Swapping side chains in a nanobody against a HEAT repeat protein

The target was a HEAT repeat domain-containing protein from Burkholderiaceae, possibly a single domain of it.

Target sequence: MATTQDALKALIDLLHNGKNIADRGGAATGLGYIGGEEARAELIAALGKSRTSEERGIIATALGQATQR

Starting nanobody sequence: QVQLQESGGGLVQAGGSLRLSCAASGRTARILVMGWFRQAPGKEREFVAAIDTLRGSTKYVDSVKGRFTISRDNSKNTVYLEMNSLKPEDTAVYYCGAKGPGKSGSSLPEDYDYWGQGTQVTVSS

Modelled complex:
């Protein structure tokens, strides 16, 4: 059965390999909902690598959400 | 911050079997593929087998197909290599590798981000 770790793996994969901001932003948002140390670490790293203000904003919001979890 | 620990190597006679294990610890959610490579003295590290840790799909080098099986435990953080019908040419140090996101491919050493220390497999004739 799919686990929280399965979800993290899938979303981390999409965050890195997604073709557009909708895919990568959705992945970031999903990581924000899951939270936890691994999600936060991935979102912090993604924030440092984002190339547009729109993507950075989505990731920053997700990081805030992940910190409340 | 991924650590890999191999175990299960040893000395075995030709035709015998061994089971290698590789346990991953640390930030394991980013590990998307785990694989086995081997290196005989004086040779380059050679791909043996790999498994997608989420989807379960596998691939093998042709020389081990039908003899070796890669699998994973329920946590998907430990992978195994069941080695049957061993031959002297299987003698090598076996390394576990883990691949994170951002790279394509899984058959080359440079596709992998993390490595274990290796475990010796020796097949006597």
């Amino acid at each position: 059965m799919a686990t929280t770790q399965d979800a993290l793996k899938a979303l981390i994969d999409l965050l890195h390999n997604g073709k557009n901001i909708a895919d990568r932003g959705g992945a970031a948002t999903g990581l924000g909902y899951i939270g936890g140390e691994e999600a936060r670490a991935e979102l912090i790293a993604a924030l440092g690598k984002s190339r547009t203000s729109e993507e950075r904003g989505i990731i920053a919001t997700a990081l805030g959400q992940a910190t409340q979890r | 911050q991924v650590q890999l620990q191999e175990s299960g190597g040893g000395l075995v006679q030709a035709g015998g079997s061994l089971r290698l294990s590789c346990a991953a610890s640390g930030r394991t959610a980013r590990i998307l593929v785990m694989g086995w490579f081997r290196q005989a003295p004086g040779k380059e590290r050679e791909f043996v087998a790999a498994i997608d840790t989420l989807r379960g799909s596998t691939k093998y080098v042709d020389s081990v197909k039908g003899r070796f099986t890669i699998s994973r435990d329920n946590s998907k953080n430990t992978v195994y290599l069941e080695m049957n019908s061993l031959k002297p040419e299987d003698t090598a140090v076996y390394y576990c590798g883990a691949k994170g996101p951002g790279k394509s491919g899984s058959s080359l050493p440079e596709d992998y981000d993390y490595w274990g220390q290796g475990t010796q497999v020796t097949v006597s004739s």

Residues are numbered sequentially along each chain, not by an antibody scheme. The target's site was helical, with one stretch running from Q5 to N17 and an acidic patch at E37, E38 and E42. The nanobody met it mainly through CDR1, with help from CDR2, CDR3 and the framework. All structures and outcomes here are predictions, with no measured affinities behind them. Each trial altered the baseline, the best design up to that point, and every swap was in the binder.

Trial 1. P101→L, in CDR3, ranked lower. Proline had rested against the target's H16, whereas the leucine variant could not be placed reliably. Proline restricts the backbone, so losing it may have loosened the loop.

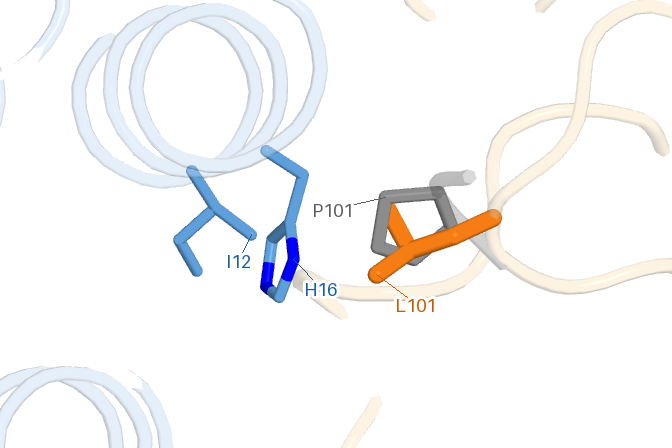
P101→L near the target's I12 and H16, with the old side chain gray, the new one orange and target residues blue. Throughout, dashed lines are the polar contacts of just the one model drawn; the text goes by what most predictions agree on, which may be fewer bonds.

Trial 2. T28→K, A29→V, L54→M and P101→Y together were predicted to weaken binding greatly. The original residues had touched the target's Q5, K9, L8, E38, D6, A10 and H16. No dependable binding arrangement remained, and with all three CDRs altered, no single swap could be blamed.

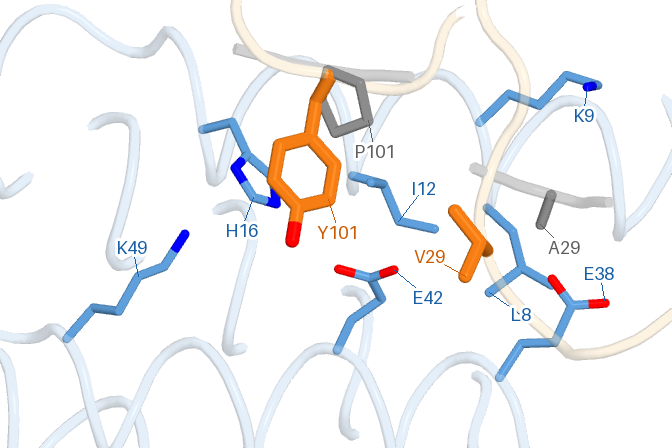
A29→V and P101→Y laid onto the earlier design's pose, near the target's L8, H16 and E38.

Trial 3. With R27→I in CDR1, the design was expected to be a weaker binder. Arginine had formed a salt bridge with the target's E37 and lain against E38, but the variant's position was uncertain. Isoleucine is uncharged, shorter and branched near the backbone, and any of these could have mattered.

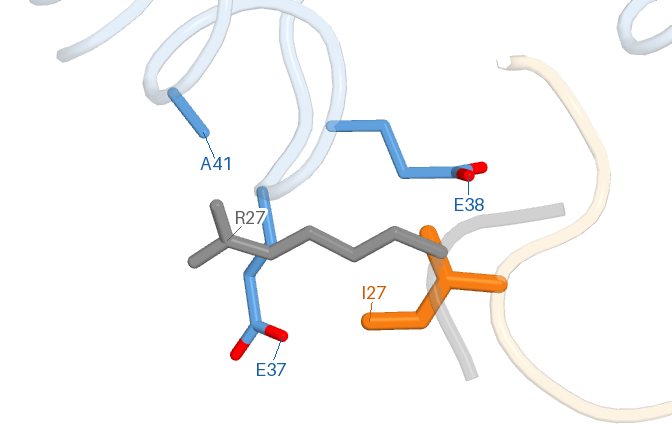
R27→I beside the target's E37, E38 and A41.

Trial 4. A29→Y, also in CDR1, ranked lower. Alanine had nestled against the target's L8 while its backbone hydrogen-bonded to E38. Tyrosine gave no trustworthy complex, perhaps because its ring needed more room than this close approach allowed.

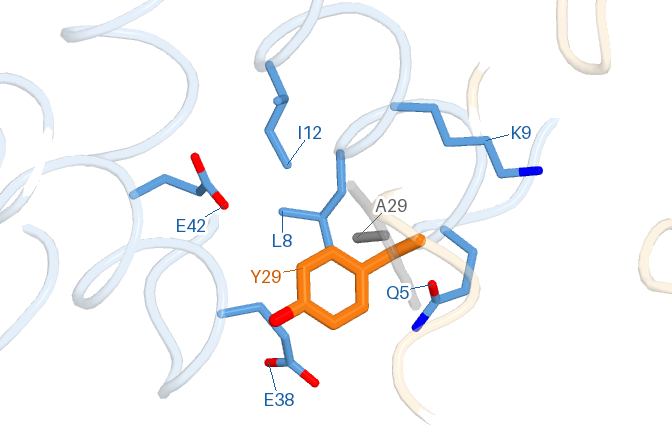
A29→Y among the target's L8, K9, I12 and E38.

Trial 5. Combining A29→I, R30→K, R55→N and P101→L produced a design that ranked far lower and could not be placed with confidence. Besides altering the residues at the target's L8 and H16, it replaced the arginines that had formed salt bridges with the target's E42 and D13. P101→L had already lost alone, but the shares of the damage could not be separated.

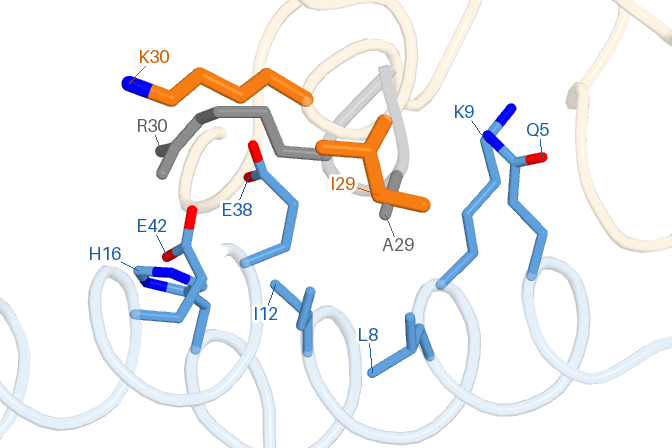
A29→I and R30→K near the target's L8, E38 and E42.

Trial 6. I31→R, in CDR1, was predicted to weaken binding sharply. Isoleucine had hydrogen-bonded to the target's K9 through its backbone. Arginine could in principle do the same, yet the complex became uncertain. A positive charge near K9, or the loss of a hydrophobic support for the loop, might explain this.

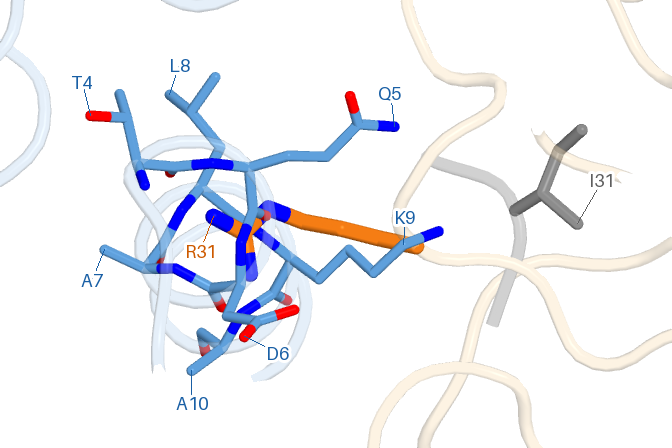
I31→R laid onto the earlier design's pose, near the target's Q5, D6 and K9.

Trial 7. A29→Q ranked far lower. Alanine's fit against the target's L8 and E38 gave way to an unsettled prediction. A flexible polar side chain had now failed where an aromatic one had, suggesting limited space, although size did not explain why glutamine fared worse than tyrosine.

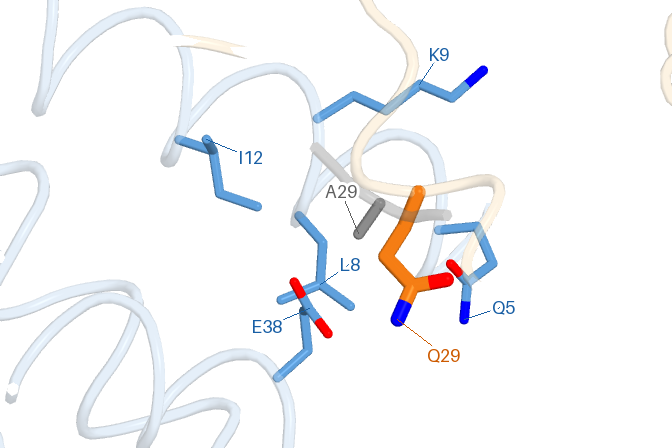
A29→Q near the target's Q5, L8 and E38.

Trial 8. R27→M was expected to give a stronger binder and became the baseline. The salt bridge to the target's E37 disappeared, and methionine lay along both E37 and E38. Glutamates have nonpolar stems beneath their charged tips. A long, flexible, unbranched side chain could plausibly cover them in a way that isoleucine could not.

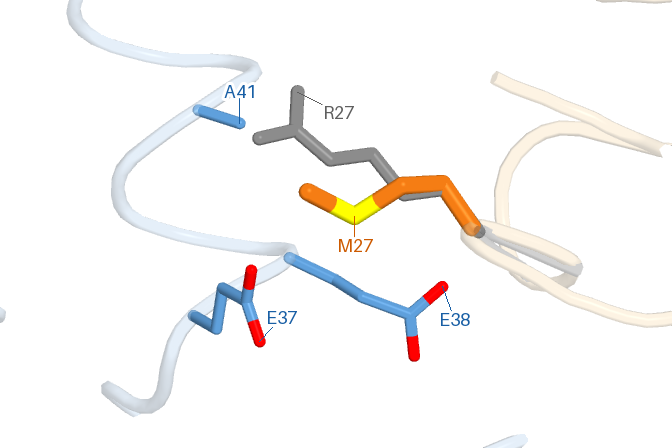
R27→M beside the target's E37, E38 and A41.

Trial 9. G102→D, in CDR3, ranked higher and was carried forward alongside M27. Glycine had only grazed the target's N17, whereas aspartate hydrogen-bonded to H16 and formed a salt bridge with K49. The gain probably came from supplying a carboxylate to these partners where there had been no side chain.

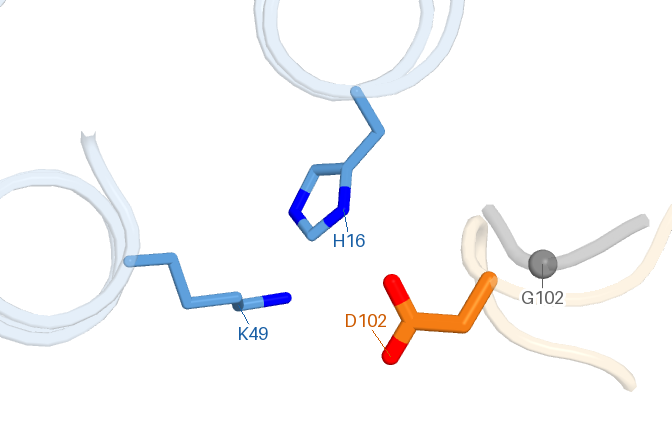
G102→D with the target's H16 and K49.

Trial 10. A29→L was predicted to make binding much weaker. Alanine had fitted against the target's L8 and E38, and leucine left no reliable arrangement. A hydrophobic neighbor like L8 might seem to invite leucine, but crowding again looked likely.

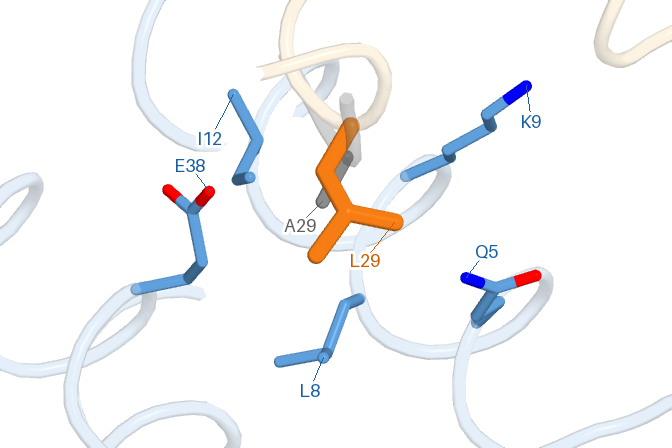
A29→L among the target's L8, I12 and E38.

Trial 11. The reversal M27→R ranked lower. Arginine recovered its salt bridge with the target's E37 but gave up methionine's snug contact with E37 and E38. This supported the reading that covering these glutamates was worth more than pairing with their charge.

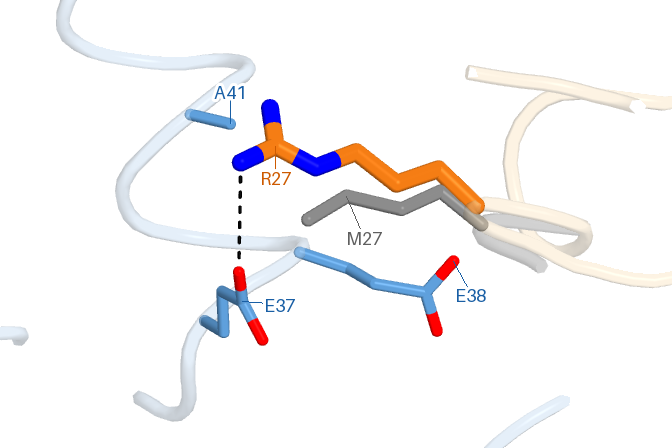
M27→R beside the target's E37, E38 and A41.

Trial 12. R55→N, in CDR2, was expected to yield a weaker binder. Arginine's salt bridge with the target's D13 vanished, and asparagine found no lasting partner. It presumably lacked both the reach and the charge for that contact.

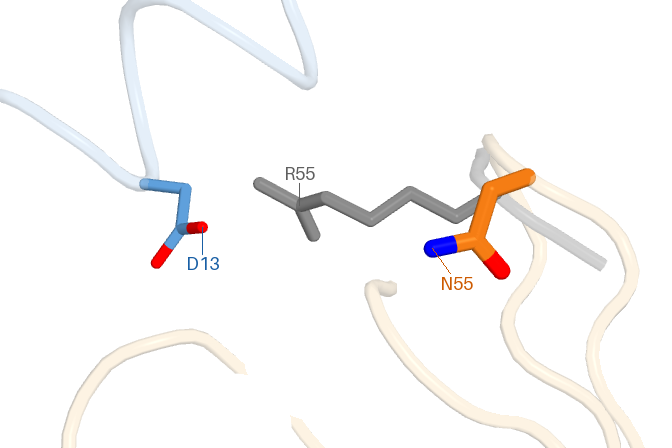
R55→N near the target's D13.

Trial 13. A29→L, R30→K, R55→H and D102→L together ranked far lower. The replaced residues had engaged the target's L8, E38, E42, D13, H16 and K49, and the variant's placement was unresolved. Because A29→L had caused a large drop alone, little could be learned about the other swaps.

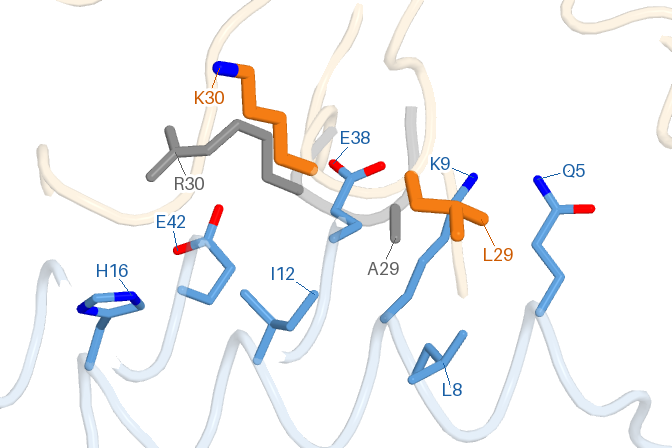
A29→L and R30→K near the target's L8, E38 and E42.

Trial 14. A29→S, with K99→R, K103→S and S104→R in CDR3, was predicted to strengthen binding, and all four entered the baseline. Serine kept the contact with the target's L8 and the backbone hydrogen bond to E38, and added a side-chain hydrogen bond to E38. Binder positions 99 and 103 had no stable target contacts before or after, while R104 brushed the target's D13 and N17. Elsewhere, the binder's N77 regained a hydrogen bond to the target's Q5, but R30 lost its close packing with the target's E42, and the salt bridges from R55 and D102 lapsed. Serine's small hydroxyl was an appealing explanation for the gain, though no variant isolated it.

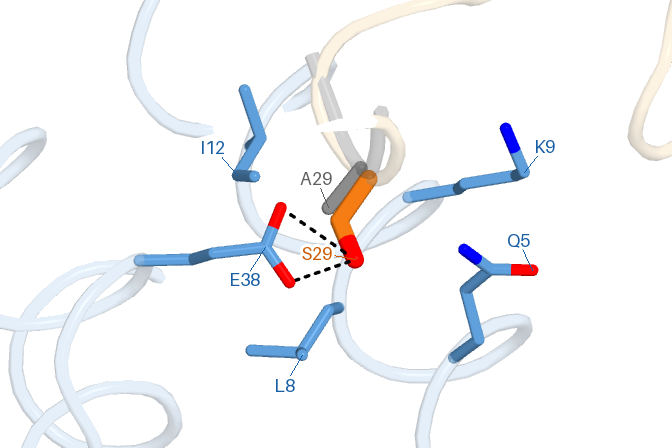
A29→S among the target's Q5, L8 and E38.

Trial 15. L54→F, in CDR2, ranked lower. Leucine had sat against the target's D6 and A10, and phenylalanine kept both while also reaching K9. The contacts did not explain the decline, and touching more of the target did not guarantee a better design.

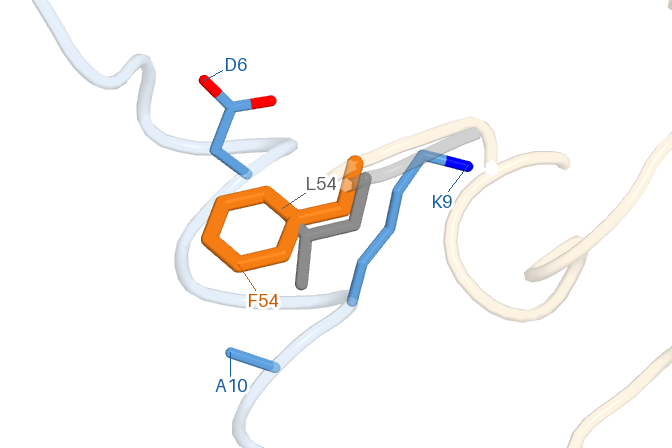
L54→F against the target's D6, K9 and A10.

Trial 16. T28→V, in CDR1, left predicted binding essentially unchanged, so the baseline kept threonine. Valine, similar in shape but without a hydroxyl, lost the hydrogen bond to the target's Q5 and retained the backbone bonds to K9 and E38. The binder's R104 also settled against the target's N17. The hydroxyl therefore seemed dispensable, unless that new contact offset its loss.

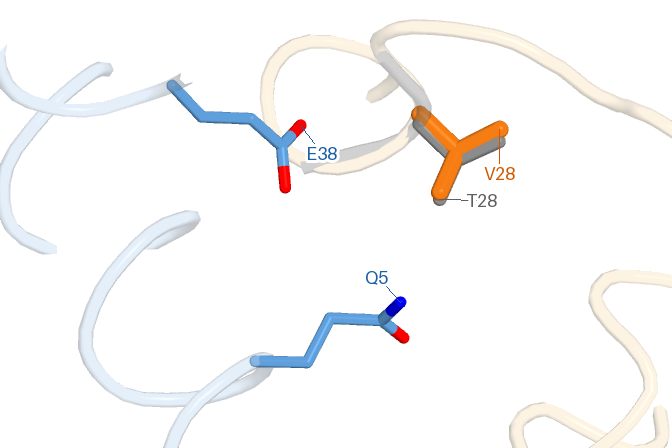
T28→V near the target's Q5 and E38.

Trial 17. S29→N, P101→M, D102→Y and R104→K made a design expected to be a much weaker binder, with no dependable placement. It replaced the serine at the target's E38, the aspartate at H16, the lightly engaged arginine, and the proline, which by then touched I12 and H16 and made a backbone hydrogen bond to N17. The result fitted the earlier losses at binder positions 29 and 101 without singling out either.

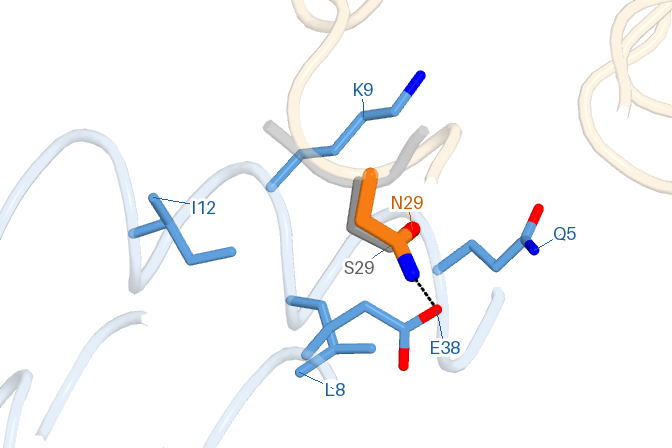
S29→N among the target's Q5, L8 and E38.

Trial 18. L54→I ranked lower. Isoleucine touched the target's K9 instead of D6 and A10, and the binder's R30 lost contact with the target's I12. Since both an isomer and a larger ring had lost here, leucine's particular shape appeared to matter.

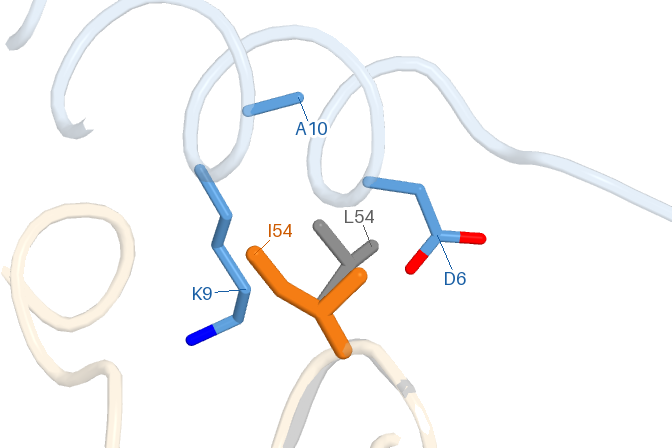
L54→I near the target's D6, K9 and A10.

Trial 19. L32→I, in CDR1, was predicted to weaken binding. Leucine had pressed against the target's K9 and D13, which isoleucine only skimmed. The binder's L54 shifted from the target's D6 toward K9 and D13, and R55 recovered its salt bridge with D13, but this did not compensate. Branching closer to the backbone probably spoiled the fit.

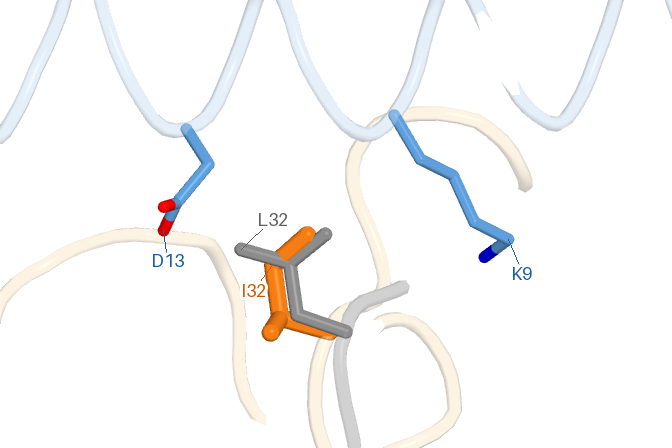
L32→I beside the target's K9 and D13.

The best design came from trial 14 and carried R27→M, A29→S, K99→R, G102→D, K103→S and S104→R. It ranked far higher than the start, and its interface was predicted with confidence.

Final sequence: QVQLQESGGGLVQAGGSLRLSCAASGMTSRILVMGWFRQAPGKEREFVAAIDTLRGSTKYVDSVKGRFTISRDNSKNTVYLEMNSLKPEDTAVYYCGARGPDSRGSSLPEDYDYWGQGTQVTVSS

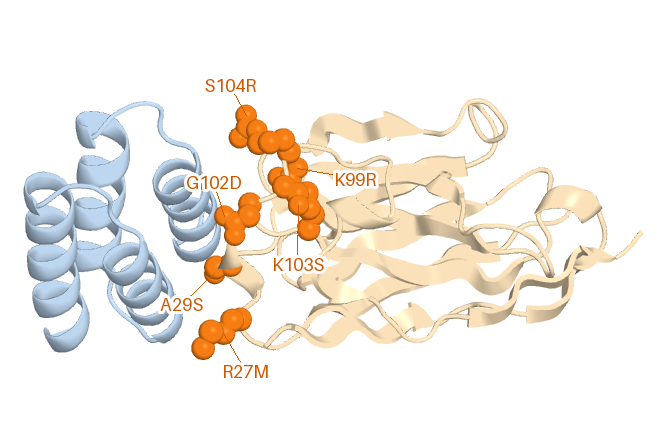
The whole final complex, with the target pale blue, the binder pale orange and side chains that differ from the start as orange spheres.

The predictions favored a closely fitted CDR1 as the core of the interface. Binder position 27 preferred flexible methionine across the target's E37 and E38. Position 29 suited a small residue, alanine or serine, beside the target's L8 and E38. Position 28 accepted threonine or valine and, like I31, bonded to the target's K9 through its backbone. The binder's R30 paired with the target's E42 and touched I12, though it was never changed alone.

Around that core, the predictions favored leucine at 32, against the target's K9 and D13, and at 54, against D6 and A10. In CDR3 they favored proline at 101 and aspartate at 102, both meeting the target's H16. Arginine beat asparagine at 55, although its salt bridge was absent from the final design.

The swaps to avoid, by these predictions, were anything bulky at 29, arginine at 31, isoleucine at 27, 32 or 54, phenylalanine at 54 and leucine at 101. Even on this charged surface, shape often seemed to count for more than an extra salt bridge.